User: The target is a carrier domain-containing protein from Streptomycetaceae.

Target sequence: MSTETEFVSDALRFLQEIGADTSGVEAGTNLFDTGVLDSLGTLAFLDFLEQQMGEEIEVEALDIDSIATLHGAHQFVQGHTQA

Starting binder sequence: SMEELTEKELEELEELVKAVKNFLDPEDAEIVIELYDKAKKEREPRKIILAHVTAYFLVRRQLRKRAKKKKGGKKN

Predicted complex (target, then binder):
Amino acid sequence: MSTETEFVSDALRFLQEIGADTSGVEAGTNLFDTGVLDSLGTLAFLDFLEQQMGEEIEVEALDIDSIATLHGAHQFVQGHTQA
Amino acid sequence: SMEELTEKELEELEELVKAVKNFLDPEDAEIVIELYDKAKKEREPRKIILAHVTAYFLVRRQLRKRAKKKKGGKKN
């Protein structure tokens, strides 16, 4: 289980690698309202989350509002860790 | 600019819906169409993104269903 600090660092590195502008992005920054993530970027970000969880996200479990911040995305990953 | 980006994403979403509605099972296609209609009406980035992502996940699920049928032999 990664700490929020470790998760945020990894997520920012990933977002930078896919070309997102992470300038000023913090754990509480809304990734959609700021335009950091568009539809294609969000798909890539969800793939990153699946890798962190070790399992695929079911469409019924998708919660777009939860993953709108890196803080919420970390909590989403923590809530879906395999037993 | 945000309005222009929203229009571009809505156009892309419409093309996606056309491309996938005949590929998906009818119930899944209805979900995608409903989300598209809502995104078009509300024009909020979050709704547009939700519709795109949902369509992608349903296509992925359908591809897995078809891969299982291929591995188990030919079926109708």

Reply: Every structure and binding outcome here comes from computation, not from experimental measurement.

User: Binder Arg61 forms a salt bridge with target Glu60. Does the Arg61Thr mutant bind less well than the starting template?

Reply: Yes, it is predicted to bind far less well, and no reliable complex emerges. Threonine is short and neutral, so losing the charge pair is the likely cause.

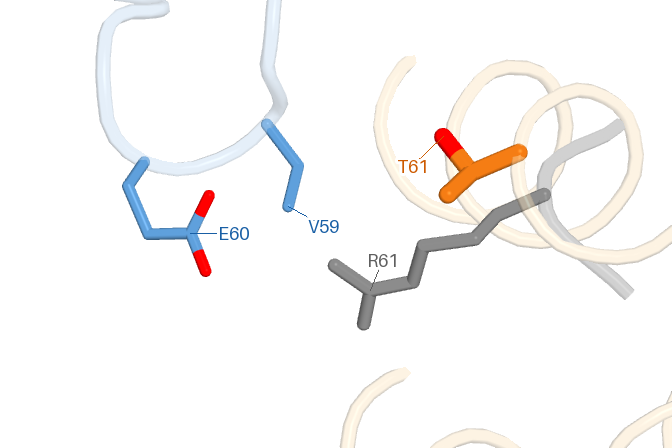
Arg61Thr is shown with the old side chain gray, the new one orange, and target Val59 and Glu60 blue. These views use one predicted model apiece and draw its polar contacts as dashes; a bond that most other predictions lack is treated as absent in the text.

User: Binder Glu12 has no stable contact, while Arg46 pairs with target Asp33 and Asp65 and touches Ile64. Do Glu12Leu and Arg46Lys enhance binding?

Reply: Yes, predicted binding is enhanced, and this becomes the template. Lys46 keeps target Asp65 and Ile64, loses Asp33 and adds Phe32. Leu12 has no steady partner, and neither swap can be credited alone.

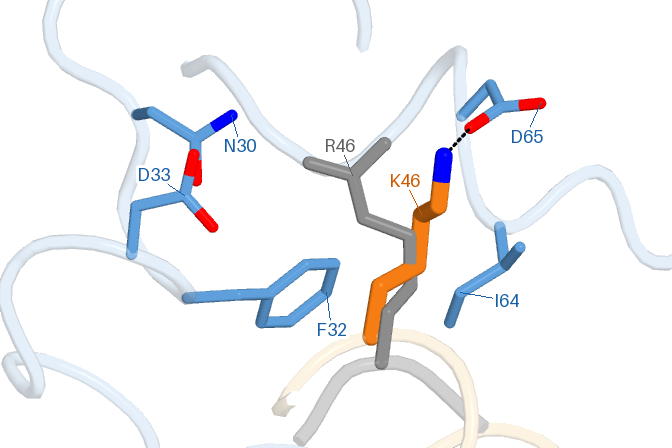
Arg46Lys is shown with target Phe32, Asp33, Ile64 and Asp65.

User: Binder His52 touches and hydrogen-bonds to target Ser39. Is the binder worse after His52Met?

Reply: No, modelled binding is about the same, so the template stays. Methionine still rests on target Ser39, which suggests the hydrogen bond is dispensable.

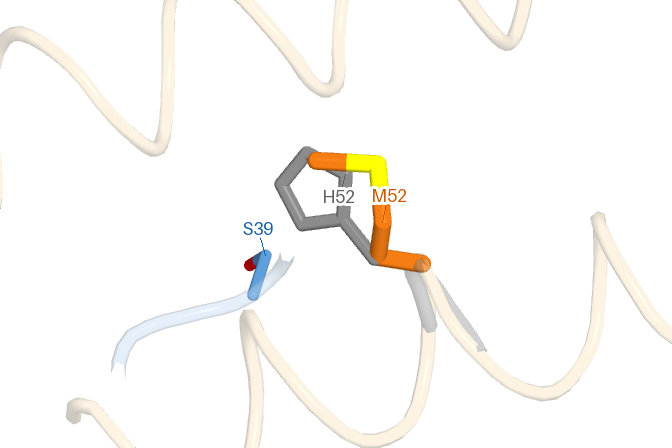
His52Met is shown beside target Ser39.

User: Binder Tyr56 touches target Leu43, and Arg60 bonds to target Glu50 and the Ile57 backbone. My colleague thinks Tyr56Asn with Arg60Asn binds more poorly. Is that true?

Reply: Yes, far more poorly in the prediction. Asn56 still reaches target Leu43, but Asn60 holds nothing, and nearby packing thins. Losing arginine's salt bridge and hydrogen bond probably contributes.

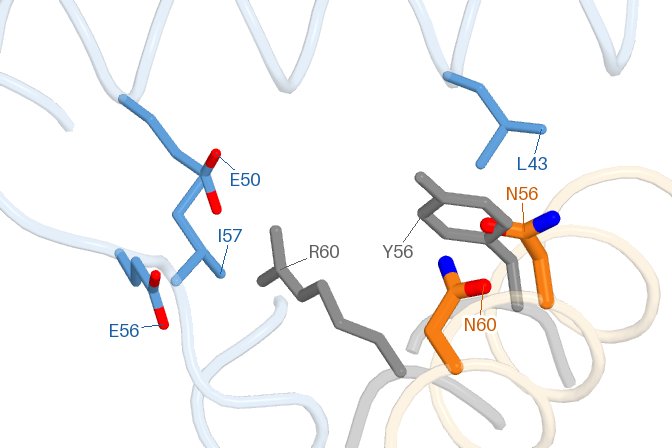
Tyr56Asn and Arg60Asn are shown with target Leu43, Glu50, Glu56 and Ile57.

User: Binder Pro45 grazes target Phe32, His52 bonds to target Ser39, and Phe57 covers target Leu46, Ile57 and Val59. Does a mutant with Pro45Gly, His52Asn and Phe57Met bind less well?

Reply: Yes, it is expected to bind less well. Asn52 keeps the hydrogen bond, but Gly45 has no partner, and both Met57 and binder Val53 miss target Leu46. Poorer coverage of this hydrophobic patch may be responsible.

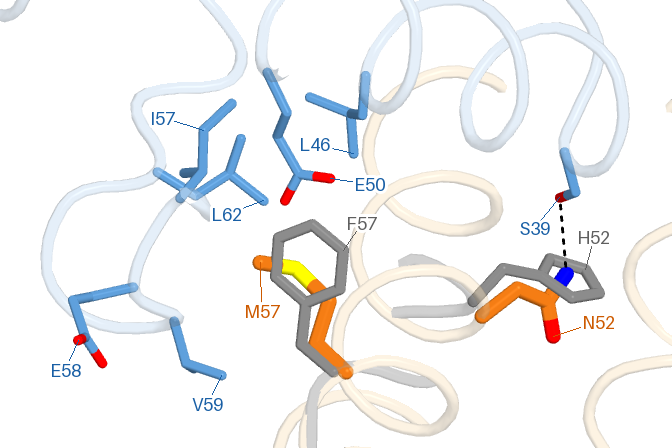
Phe57Met and His52Asn are shown with target Ser39, Leu46, Ile57 and Val59.

User: Binder Glu9, in the first helix, hydrogen-bonds to target Ser39 but lies near the like-charged Asp38. Does Glu9Leu enhance binding?

Reply: No, predicted binding is greatly diminished. Leu9 makes no lasting contact. Glutamate's bonds to the serine's backbone and side chain apparently outweigh any repulsion.

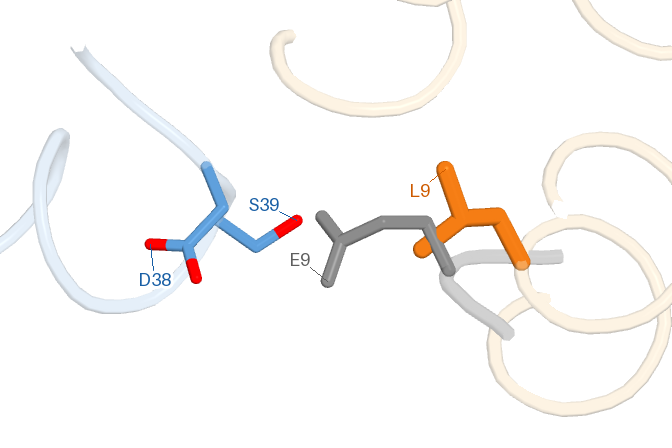
Glu9Leu is shown beside target Asp38 and Ser39.

User: Binder Pro45, in the third helix, only brushes target Phe32. Is the binder worse after Pro45Met?

Reply: No, it is predicted to bind far better and becomes the template. Met45 lies against target Phe32 and Asp38, and binder Glu9 gains packing with target Asp38 and Ser39. The long, flexible side chain probably fills space that proline leaves empty.

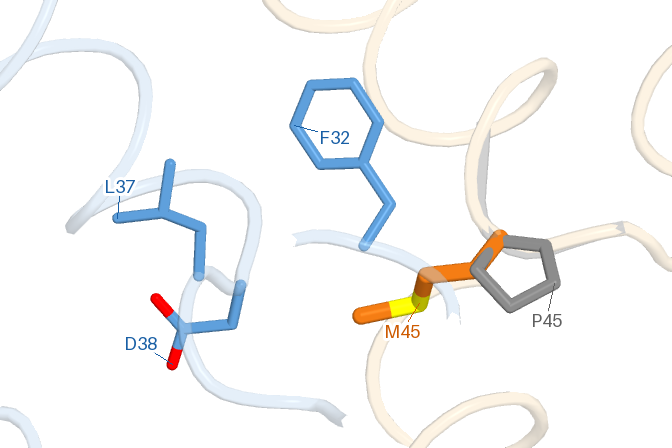
Pro45Met is shown with target Phe32, Leu37 and Asp38.

User: Binder Leu50 touches target Ile64, and His52 touches target Ser39. Is my colleague right that Leu50Asn with His52Met weakens binding?

Reply: Yes, computed binding is weaker. Both contacts survive, so they don't explain the drop. His52Met is neutral on an earlier template, which tentatively points to Leu50Asn placing a polar group against a hydrophobic one.

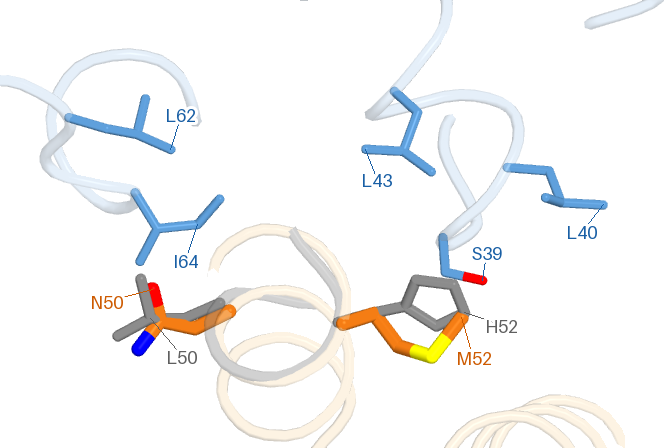
Leu50Asn and His52Met are shown with target Ser39 and Ile64.

User: Binder Glu9 bonds to target Ser39, Ile49 meets target Phe32, Asp38 and Thr42, and Val53 sits among target Thr42, Leu43, Leu46 and Leu62. Does a mutant with Glu9Arg, Ile49Ser and Val53Phe bind less well?

Reply: Yes, far less well by prediction, with no dependable placement on the target. Lost hydrogen bonds, reduced packing and crowding are all plausible, but cannot be separated.

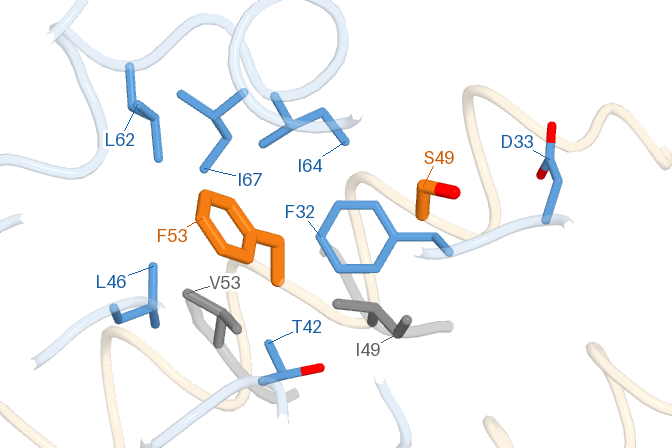
Val53Phe and Ile49Ser are shown with target Phe32, Thr42, Leu46 and Leu62.

User: Binder Asp37 has no steady contact, Met45 touches target Phe32 and Asp38, and Lys46 pairs with target Asp65. Do Asp37Glu, Met45Leu and Lys46Glu enhance binding?

Reply: No, modelled binding falls sharply. Glu37 stays unengaged, Leu45 misses target Asp38, and Glu46 puts a negative charge beside target Asp65. Repulsion and lost packing probably both contribute.

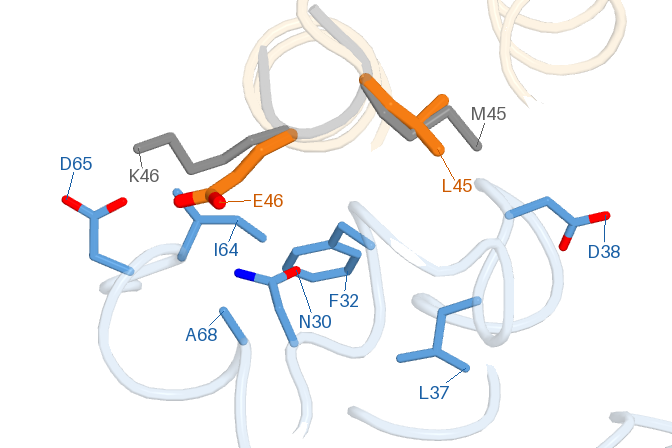
Lys46Glu and Met45Leu are shown with target Phe32, Asp38, Ile64 and Asp65.

User: Binder Val53 nestles among target Thr42, Leu43, Leu46 and Leu62. Is the binder worse after Val53Leu alone?

Reply: Yes, it is predicted to be far worse, and the bound arrangement becomes uncertain. Leucine is also hydrophobic, so the likely problem is that its size and shape don't fit a snug site.

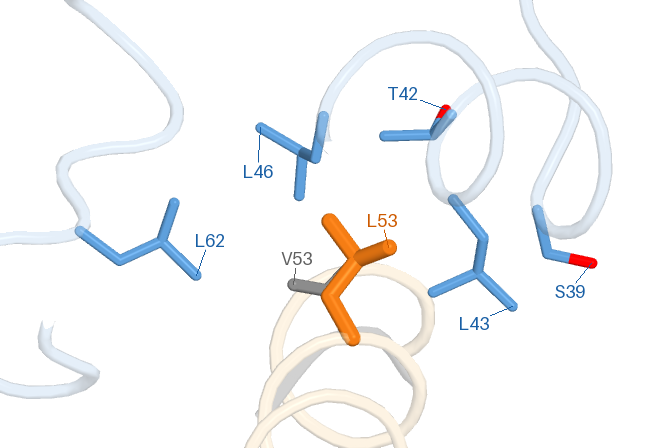
Val53Leu is shown with target Thr42, Leu43, Leu46 and Leu62.

User: Binder Thr6 has no stable partner, Leu50 touches target Ile64, and His52 touches target Ser39. My colleague expects poorer binding from Thr6Ile, Leu50Asn and His52Phe. Do you agree?

Reply: No, predicted binding is stronger, and all three swaps enter the template. Phe52 spans target Ser39, Leu40 and Leu43, and binder Leu12 now reaches target Leu40 too. Ile6 stays unengaged and Asn50 keeps target Ile64. The ring's wider coverage is a plausible reason, though it isn't isolated.

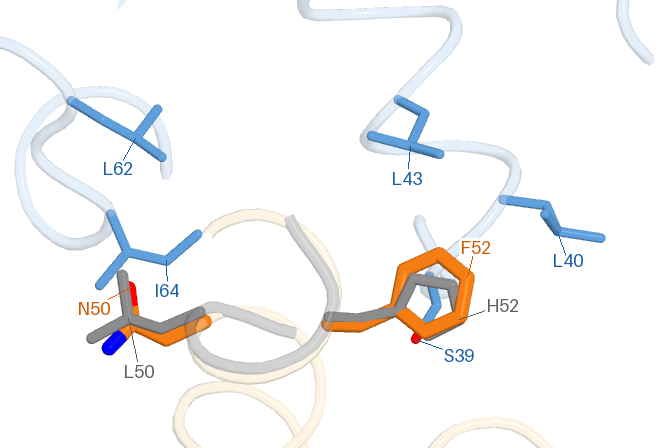
His52Phe and Leu50Asn are shown with target Ser39, Leu40, Leu43 and Ile64.

User: Binder Leu5 skims target Gly35 and Asp38, while Phe52 covers target Ser39, Leu40 and Leu43. Does Leu5Gly with Phe52Leu bind less well?

Reply: Yes, it is expected to bind far less well. Gly5 has no contact, Leu52 misses target Leu40, and binder Met45 loses target Asp38. Reduced packing may be to blame, and glycine may also loosen the first helix.

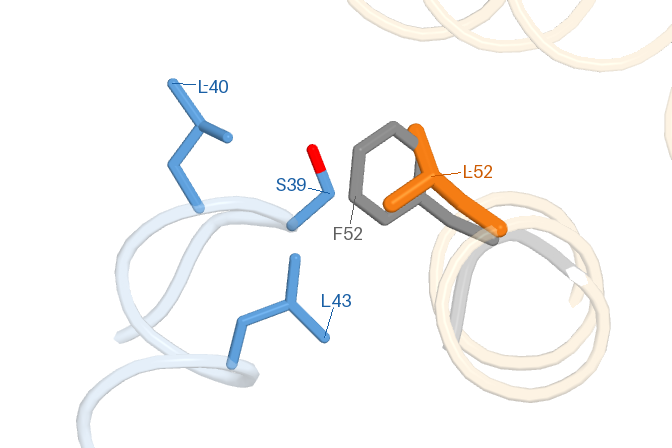
Phe52Leu is shown with target Ser39, Leu40 and Leu43.

User: Binder Met2 grazes target Asp33 through Gly35, Lys46 pairs with target Asp65, and Tyr56 touches target Leu43. Do Met2Leu, Lys46Val and Tyr56Asp enhance binding?

Reply: No, computed binding is diminished. Leu2 stays marginal and Asp56 still meets target Leu43, but Val46 cannot form a salt bridge, and binder Arg60 loses target Glu50, Glu56 and Ile57. A more negative binder probably suits this acidic surface poorly.

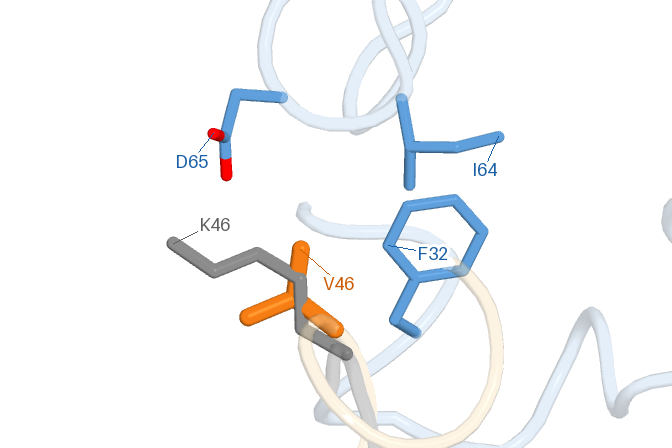
Lys46Val is shown with target Phe32, Ile64 and Asp65.

User: Binder Leu5 lightly touches target Gly35 and Asp38, and Glu9 bonds to target Ser39. Is the binder worse after Leu5Asn and Glu9Met?

Reply: Yes, far worse in the prediction, which yields no trustworthy complex. Like leucine, methionine cannot reproduce glutamate's hydrogen bonds, a likely cause, although Leu5Asn may contribute.

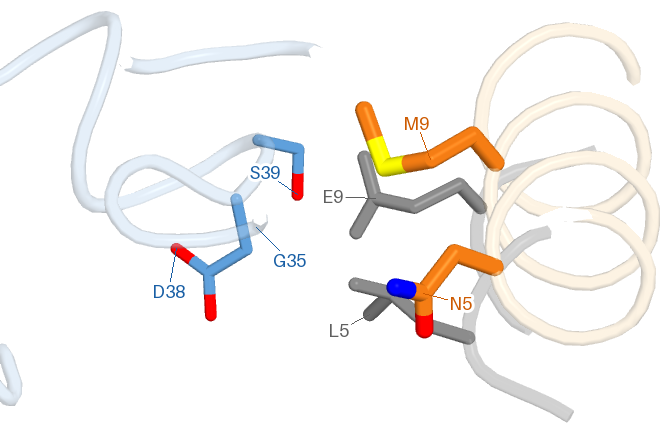
Glu9Met and Leu5Asn are shown with target Gly35, Asp38 and Ser39.

User: Binder Lys46 and Arg60 pair with target Asp65 and Glu50, respectively, and Leu58 touches target Val59. Is my colleague right that Lys46Arg, Leu58Phe and Arg60Tyr weaken binding?

Reply: Yes, predicted binding is weaker. Arg46 keeps its salt bridge, but Phe58 only brushes target Val59, and Tyr60 only brushes target Glu56. Losing Arg60's salt bridge and backbone hydrogen bond may account for part of the drop.

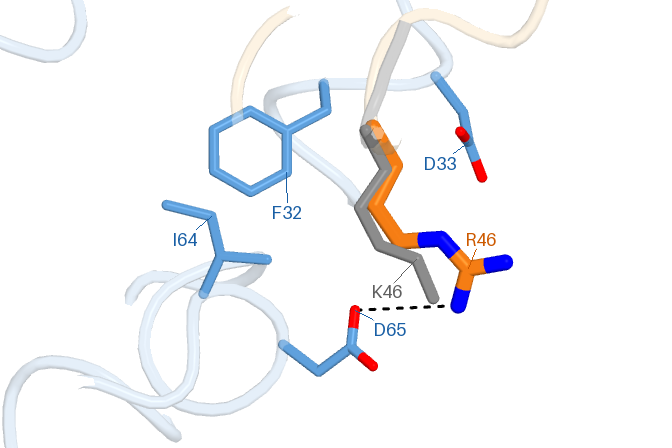
Lys46Arg is shown with target Phe32, Asp33, Ile64 and Asp65.

User: Binder Asn50 touches target Ile64, Phe52 covers target Ser39, Leu40 and Leu43, and Thr54 skims target Val59 and Leu62. Does a mutant with Asn50Tyr, Phe52His and Thr54Val bind less well?

Reply: Yes, it is modelled to bind less well. Tyr50 adds target Leu62 and Val54 settles against target Val59, but His52 retains only target Ser39, and binder Leu12 loses target Leu40. The lost packing seemingly outweighs the gains.

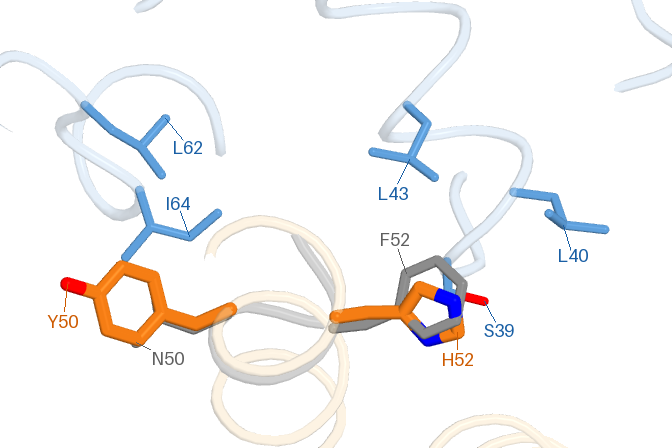
Phe52His and Asn50Tyr are shown with target Ser39, Leu40, Leu43, Leu62 and Ile64.

User: Binder Met45 rests on target Phe32 and Asp38, and Arg60 engages target Glu50, Glu56 and Ile57. Do Met45Trp and Arg60His enhance binding?

Reply: No, predicted binding is greatly diminished. Trp45 keeps the packing and adds hydrogen bonds to the backbone of target Phe32 and Leu37, but His60 holds nothing. Losing arginine's reach and charge is the likelier cause.

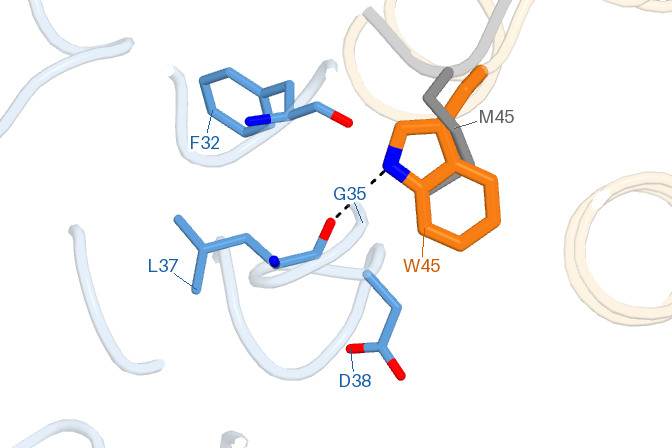
Met45Trp is shown with target Phe32, Gly35, Leu37 and Asp38.

User: Which design is best overall?

Reply: The template carrying Thr6Ile, Glu12Leu, Pro45Met, Arg46Lys, Leu50Asn and His52Phe is predicted to bind far better than the start, with a confidently modelled interface.

Its sequence is: SMEELIEKELELLEELVKAVKNFLDPEDAEIVIELYDKAKKEREMKKIINAFVTAYFLVRRQLRKRAKKKKGGKKN

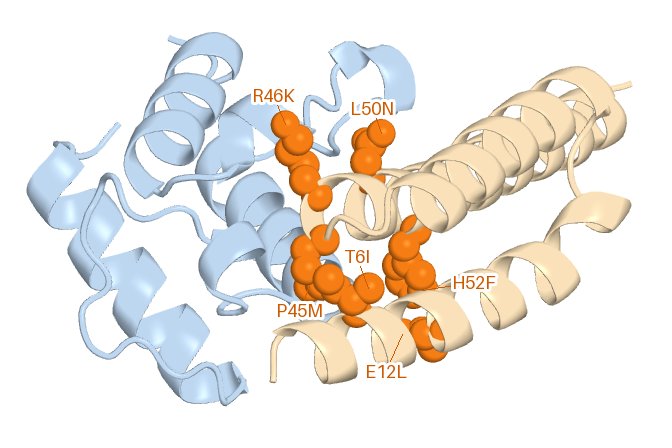
The whole complex is shown with the target pale blue, the binder pale orange, and side chains that differ from the start as orange spheres.

User: What does this target want from a binder?

Reply: The predictions favor a close-fitting hydrophobic face on the binder's third helix. Met45 reaches target Phe32 and Asp38, and Phe52 covers target Leu40 and Leu43, helped by binder Leu12 and Tyr56. Binder Ile49, a compact Val53 and an aromatic Phe57 line the patch around target Thr42, Leu46 and Leu62.

Around that face, they favor long, positive side chains: binder Lys46, Arg60 and Arg61 pair with target Asp65, Glu50 and Glu60, respectively. Binder Arg64 pairs with target Glu56, though no swap tests it. Binder Glu9 is the acidic exception, apparently valuable for its hydrogen bonds to target Ser39. Binder Ile6 and Asn50 are carried along without evidence that either helps.

Single swaps argue against enlarging binder Val53, making Glu9 hydrophobic, or making Arg61 short and neutral. Less directly, combined swaps argue against replacing binder Arg60 or Phe52, or placing acids at binder positions 46 and 56.